Side-chain replacements in a minibinder against an Hsp90 activator homologue domain

The target was a protein from Pseudomonadota containing an Activator of Hsp90 ATPase homologue 1/2-like C-terminal domain. Its site consisted of a helical surface and the loops around it, which a 79-residue minibinder met with its first and fourth helices.

Target sequence: MSLPNYTRALTVAASPEEVFSALTEGFEHWWTKPSGPISEVGDLAKFTFPPGRSYWTFEAVAMEPSRRVELVCVDALHLHEGQPAEIELEWLKTRLVWQIEAVGRGSGIRFEHRGLRPDLLCYEVCEAGWDMFFVSSLKAFLNTGTGHPHRAPDAEPA

Starting binder sequence: GFWRDQIEALLRRIAALSPEDLAEFREYLASNYGLTIQDLRDAADSESDAVQEAAHETFFPKLMAFVMRQRAKRRRRQQ

Co-folded model of the target and the binder:
């Protein structure tokens, strides 16, 4: 049997429409700023984490308003100091799947990263990243209006 | 708050290391940075978001780099 994909679920106070907006045009409020919004199927957006040189480009392959967003990774470069080259492309062809349902006055969100499994070299880094950005930052954004997206350092504090 | 929760998540990841990896990680922190895991716990117990965020920014990348090195090392040995 294959290892399970990374999967998490949230319950938030925000409506399904607000959740959908965060998962198409609102990435910069909870994750990182992409090259542009994802507004319809076929749109491409490049996600970066400055000052690092890593990037991932996603194509929207499904968008059901207030219910579902699917993005496929079509280009990838994942860099970490001292890491083997094999992690650079591990996200390539993997798929981000968000499903949204109304729960009371708020929403339930289920996220699956299809292809992100524990046998990938990058798994622990990526799991920690999604736990911070999806589980914690998006929930904070949708419940309070303030998320914790990636920020490039303004001035080096140390 | 948010940053305390992130530090606690980081501490759970540290606690999940094998005994051998944990010992190596402690030595890595001490030898290269003069840091201890207790420094991270102390930051979580502060009531300052700024202190907590800075501690997370300091420890998170070091743990991730360490974990990736250990996984790569094991993969090479099994080839």
């Amino acid at each position: 049997m294959s290892l399970p994909n990374y999967t998490r679920a949230l319950t938030v106070a925000a409506s399904p429409e607000e959740v959908f907006s965060a998962l198409t045009e609102g990435f910069e409020h909870w994750w990182t700023k992409p090259s542009g919004p994802i507004s319809e199927v076929g749109d491409l957006a490049k996600f970066t984490f400055p000052p690092g040189r890593s990037y991932w480009t996603f194509e929207a392959v499904a968008m059901e308003p207030s219910r579902r967003v699917e993005l496929v990774c079509v280009d990838a470069l994942h860099l970490h100091e001292g890491q083997p080259a094999e992690i650079e492309l591990e996200w390539l062809k993997t798929r981000l799947v968000w499903q949204i349902e109304a729960v009371g006055r708020g929403s339930g969100i289920r996220f699956e990263h299809r292809g992100l499994r524990p046998d990938l070299l990058c798994y622990e880094v990526c799991e920690a990243g999604w736990d911070m950005f999806f589980v914690s930052s998006l929930k904070a954004f949708l419940n309070t209006g303030t998320g914790h997206p990636h920020r490039a350092p303004d001035a080096e504090p140390a | 708050g948010f940053w305390r929760d992130q530090i606690e998540a980081l501490l759970r990841r540290i606690a999940a290391l094998s005994p051998e990896d944990l010992a190596e990680f402690r030595e890595y922190l001490a030898s290269n940075y003069g840091l201890t895991i207790q420094d991270l716990r102390d930051a979580a117990d502060s009531e300052s978001d700024a202190v907590q965020e800075a501690a997370h920014e300091t420890f998170f990348p070091k743990l991730m780099a360490f974990v990736m090195r250990q996984r790569a090392k094991r993969r090479r040995r099994q080839q």

In the starting design, binder helix 1 faced the target around D131, S136 and H148, while helix 4 ran across target A128 and V125 toward the loops bearing H80 and P118. The structures were modeled rather than measured, and every binding effect derived from them is a prediction. Each variant was made from, and compared with, the best design so far, called the template.

1. M64N replaced a helix 4 methionine that rested against target V125 and A128. Incorporating it was predicted to reduce affinity sharply, and the template was kept. The variant could not be placed reliably on the target. A short polar amide covers a nonpolar patch less well than methionine, and this particular template may have depended on that coverage.

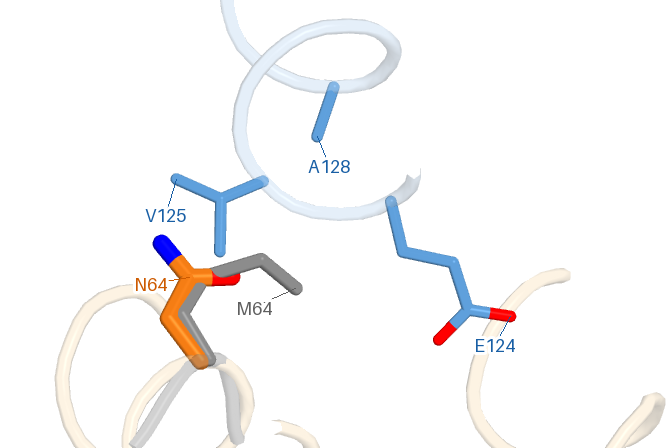
M64N laid onto the template's pose near target E124, V125 and A128, with the old side chain gray, the new one orange and target residues blue. In every panel, a dashed line is a polar contact in that particular model; the text follows the consensus of the predictions, so the two can differ.

2. R13K changed a helix 1 arginine that formed salt bridges with target E127 and D131 and lay against A128. Scored against the target, the variant showed essentially no change in predicted affinity and was not adopted. Lysine only grazed target E127 and A128, while binder F60 gained contact with target V125. The salt bridges probably contributed little, as is common when water competes for charged groups.

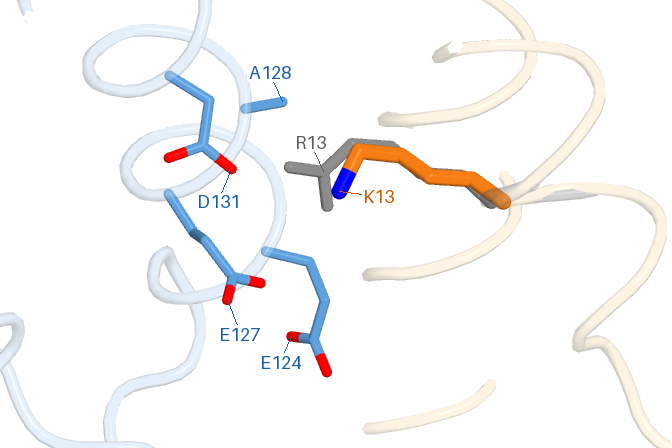
R13K with target E124, E127, A128 and D131.

3. R71L replaced a helix 4 arginine that hydrogen-bonded to the backbone of target P118 and L120. Taken on its own, it appeared to disfavor modeled binding strongly, so it was dropped. No dependable binding arrangement emerged. Leucine's side chain cannot donate hydrogen bonds, which suggests that this target loop needed a polar partner.

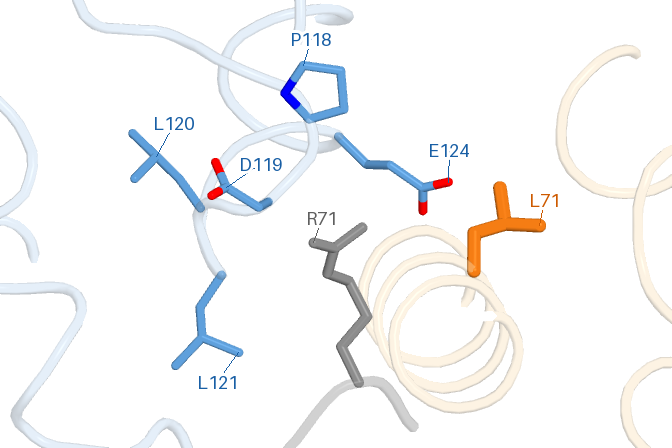
R71L laid onto the template's pose near target P118, D119, L120, L121 and E124.

4. M68I/R69Q altered neighbors in helix 4: M68 nestled among target H80, Q83, I87 and V125, whereas R69 had no lasting contact. Incorporating the pair was predicted to boost affinity, and this variant became the template. I68 touched the same residues as methionine, and Q69 found no stable partner, so the contacts did not explain the gain. The less flexible isoleucine may have cost less to hold in place, but neither replacement was made alone here.

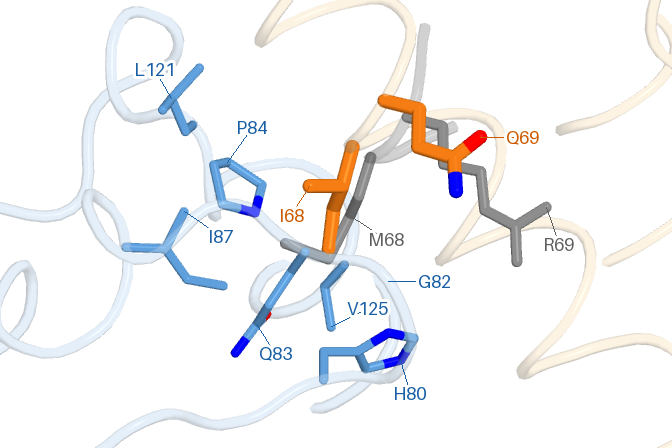
M68I/R69Q with target H80, Q83, I87 and V125.

5. R71K shortened the arginine that bonded to the backbone of target P118 and L120 and, in this template, formed a salt bridge with E124. The variant showed a gain in computed affinity and was carried forward. Lysine preserved those interactions and also lay against target L121 and E124. Its slimmer tip may have let the chain settle closer while still supplying charge and hydrogen bonds.

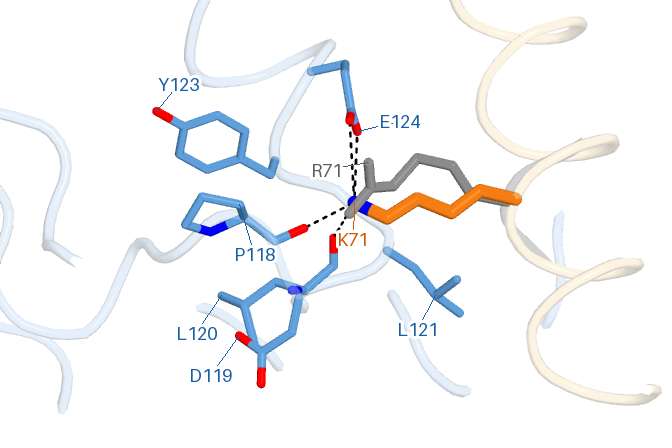
R71K with target P118, L120, L121 and E124.

6. Q69R restored arginine where glutamine now brushed target Q83. On its own, it appeared binding-neutral in the model, and Q69 stayed. Arginine made the same marginal contact. This indifference suggested that position 68 had been the more important part of variant 4.

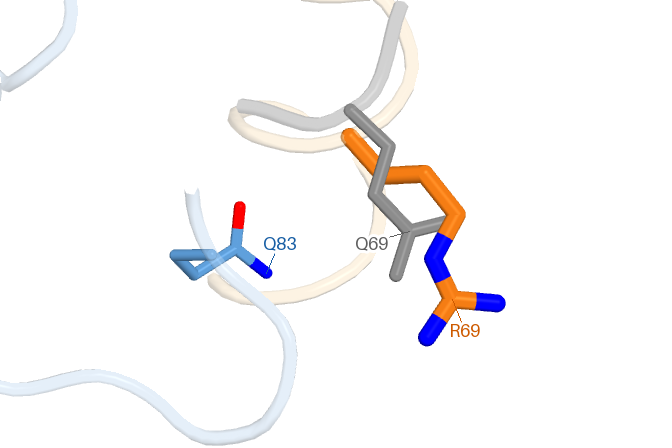
Q69R with target Q83.

7. I68V/Q69F trimmed the isoleucine seated among target H80, Q83, I87 and V125, and put a ring in place of the glutamine skimming Q83. Incorporating both was not expected to alter affinity appreciably, and the template stood. V68 retained target H80 and I87, while F69 made no persistent contact. A smaller branched hydrophobic residue seemed adequate at 68, at least in this pairing.

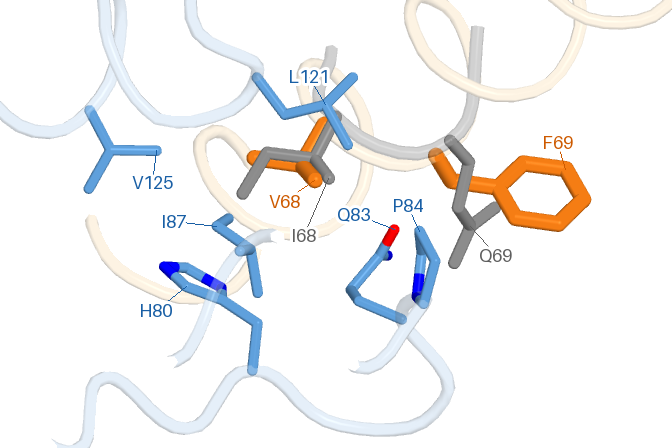
I68V/Q69F with target H80, Q83, I87 and V125.

8. F2L/I68M changed the helix 1 phenylalanine lying on target S136, S137 and H148, along with the isoleucine against H80, Q83, I87 and V125. The variant showed a large loss in predicted affinity and was set aside. L2 reached only target H148, and M68 lacked the Q83 contact. Binder Q6 lost its hydrogen bond to target S136, binder M64 traded target A128 for E124, and binder Q69 bonded to the backbone of target G82. Losing the ring may have loosened helix 1, though the return to methionine could have shared the blame.

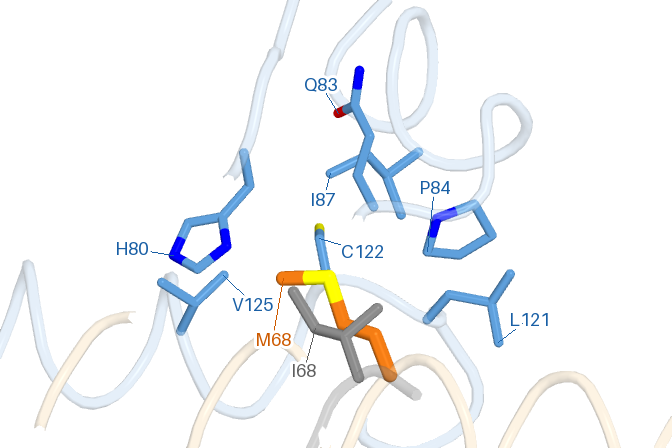
I68M with target H80, Q83, I87 and V125.

9. F2N put a small amide in place of the ring covering target S136, S137 and H148. Taken alone, it appeared to disfavor computed binding strongly, and F2 was retained. N2 touched only target H148, and binder M64 lost target A128. With no second replacement involved, the result implied that this surface needed a broad side chain to span it.

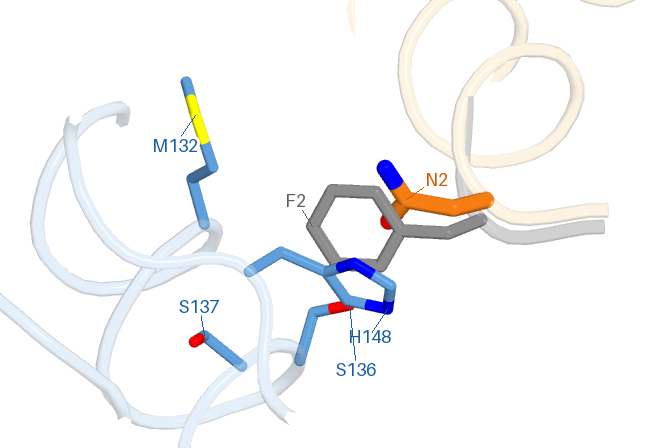
F2N with target M132, S136, S137 and H148.

10. F2W/K71H enlarged the ring on target S136, S137 and H148 and replaced the lysine engaging P118, L120, L121 and E124. The pair was predicted to leave affinity about the same and was not kept. W2 held the old contacts, reached target M132 and hydrogen-bonded to S136. H71 touched target D119, L121 and E124, hydrogen-bonding to E124 and the L120 backbone. Binder R74 took up a salt bridge with target E124, while binder Q6 lost target M132. Each position seemingly retained its essential chemistry, although opposing effects could have canceled.

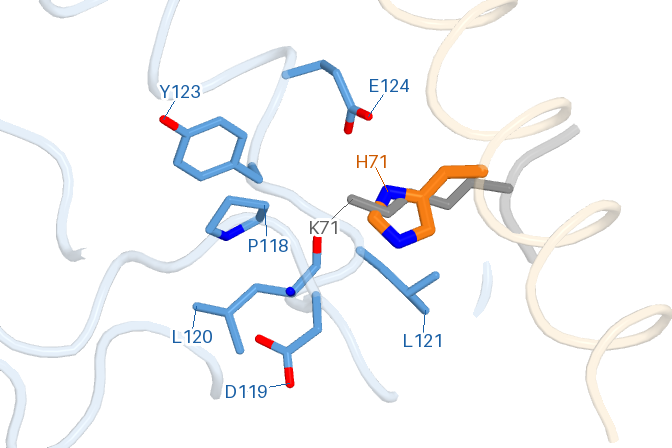
K71H with target D119, L120, L121 and E124.

11. M64N again replaced the methionine on target V125 and A128, now in a template carrying I68, Q69 and K71. Scored against the target, it gave a gain in predicted affinity and became the template. N64 touched only target V125, binder F60 gained target M132, and binder R13 lost its salt bridges. The contacts did not clearly explain the reversal from variant 1. Perhaps the intervening replacements secured helix 4 well enough for a smaller residue to permit a useful shift. A replacement's effect can depend heavily on its neighbors.

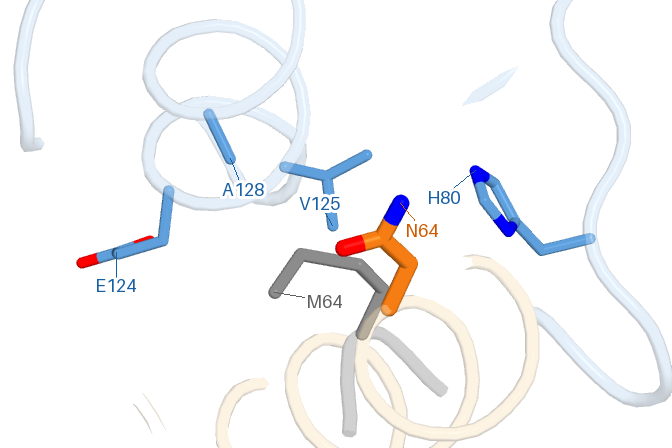
M64N with target H80, E124, V125 and A128.

12. F2L/A72I removed the ring from target S136, S137 and H148 and enlarged a helix 4 alanine resting on target P84. Together they appeared to disfavor modeled binding strongly, and neither was kept. I72 still met target P84, but L2 again reached only H148. Position 2 was the likelier cause given variant 9, although A72I was never tested alone.

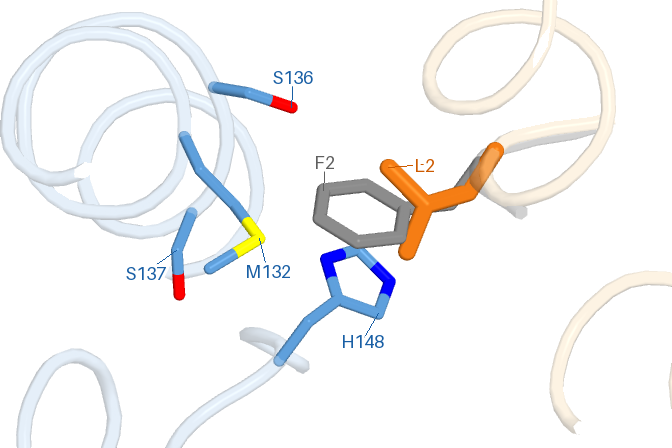
F2L with target M132, S136, S137 and H148.

13. Q6V/K71F replaced the helix 1 glutamine that touched target M132 and bonded to S136, plus the lysine engaging target P118, L120, L121 and E124. Incorporating both was predicted to reduce affinity greatly, leaving the template unchanged. The binder's position on the target became uncertain. Both replacements removed hydrogen-bonding groups, a plausible cause, but their shares could not be separated.

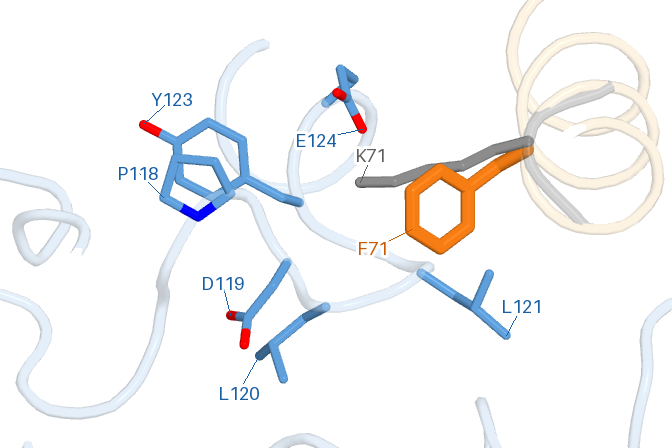
K71F laid onto the template's pose near target P118, L120, L121 and E124.

14. A65E/R75M changed helix 4, where the A65 backbone bonded to target Q83, and R75 bonded to the target D119 backbone and leaned on L121. The variant showed no real change in computed affinity and was not adopted. E65 lay against target H80 and hydrogen-bonded to it and to the E81 backbone. M75 scarcely reached target D119 and L121, and binder Q6 lost target M132. Gains may have offset losses, or neither position mattered much.

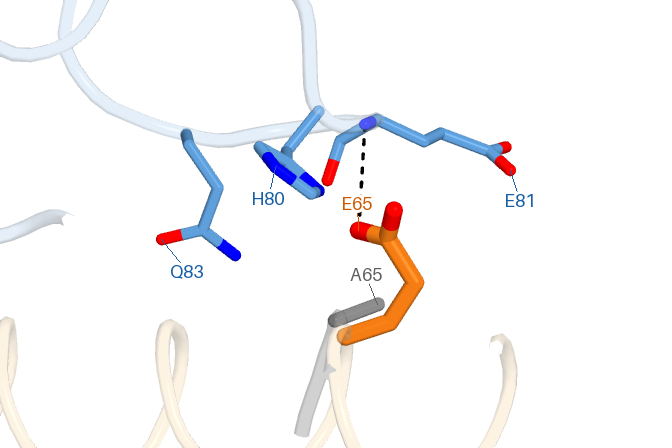
A65E with target H80, E81 and Q83.

15. Q69R revisited the glutamine in faint contact with target Q83, this time with binder N64 present. By itself, it appeared neutral for predicted binding, so glutamine remained. R69 had no consistent partner, though binder R75 gained a salt bridge with target E86. Position 69 again seemed peripheral to the interface.

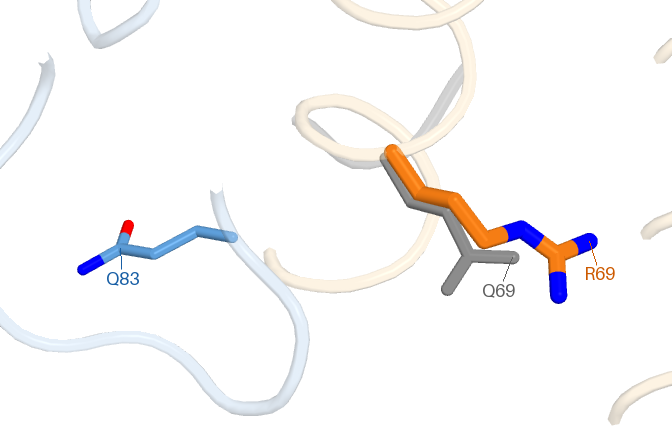
Q69R beside target Q83.

16. Q6L/Y33N replaced the glutamine engaging target M132 and S136, and a helix 2 tyrosine that just reached target E81. Incorporating them was predicted to reduce affinity, and both were dropped. L6 kept target M132 but lost the S136 hydrogen bond, N33 made no sustained contact, and binder H56 lost target M132. The missing hydrogen bond was a reasonable suspect, but removing the tyrosine might also have disturbed the binder.

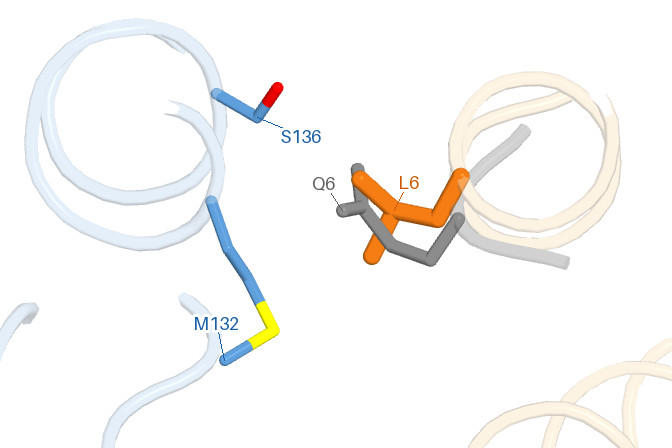
Q6L with target M132 and S136.

17. E53Q neutralized a helix 4 glutamate that formed a salt bridge with target R151. Scored against the target, it showed about the same predicted affinity, and the template stayed. Q53 held no regular contact, suggesting that this charge pair was dispensable.

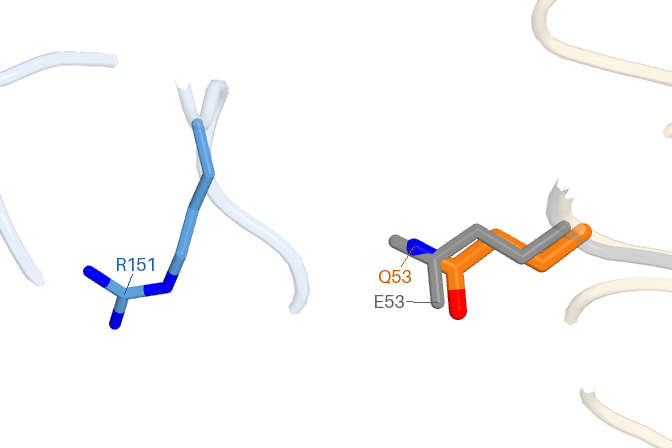
E53Q with target R151.

The best design overall was variant 11, which carried M64N/M68I/R69Q/R71K. It was predicted to bind far better than the starting design, and its interface was modeled with confidence.

Final binder sequence: GFWRDQIEALLRRIAALSPEDLAEFREYLASNYGLTIQDLRDAADSESDAVQEAAHETFFPKLNAFVIQQKAKRRRRQQ

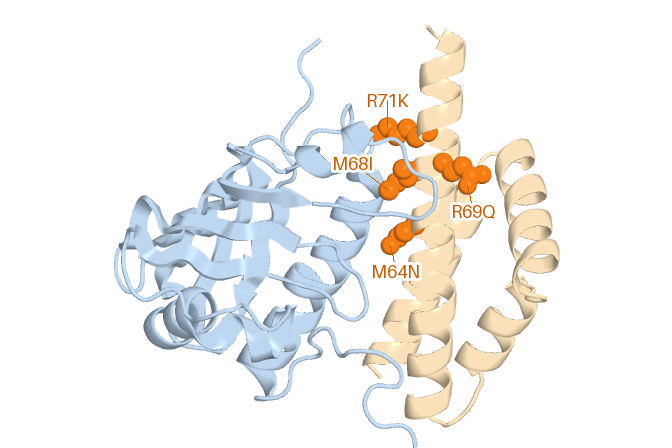
The whole final complex, with the target pale blue, the binder pale orange and the side chains that differ from the start as orange spheres.

The predictions favored a binder anchored at both ends of the site. On helix 1, they called for a large aromatic residue at position 2 to span target S136, S137 and H148. They also leaned toward a hydrogen-bonding glutamine at 6, although that evidence came only from paired replacements. On helix 4, they favored a hydrogen-bond donor at 71, preferably lysine, for the target's P118 to L120 backbone and E124, and a branched hydrophobic residue at 68 against target H80 and I87. Between these anchors, binder F60 covered target A128 and M132 but was never varied, and asparagine at 64 was favored only once I68, Q69 and K71 were present.

Binder position 69 tolerated varied side chains, and the salt bridges from 13 and 53 seemed optional. The changes to avoid, according to the models, were smaller nonaromatic residues at 2, nonpolar residues at 71 and, less certainly, nonpolar residues at 6.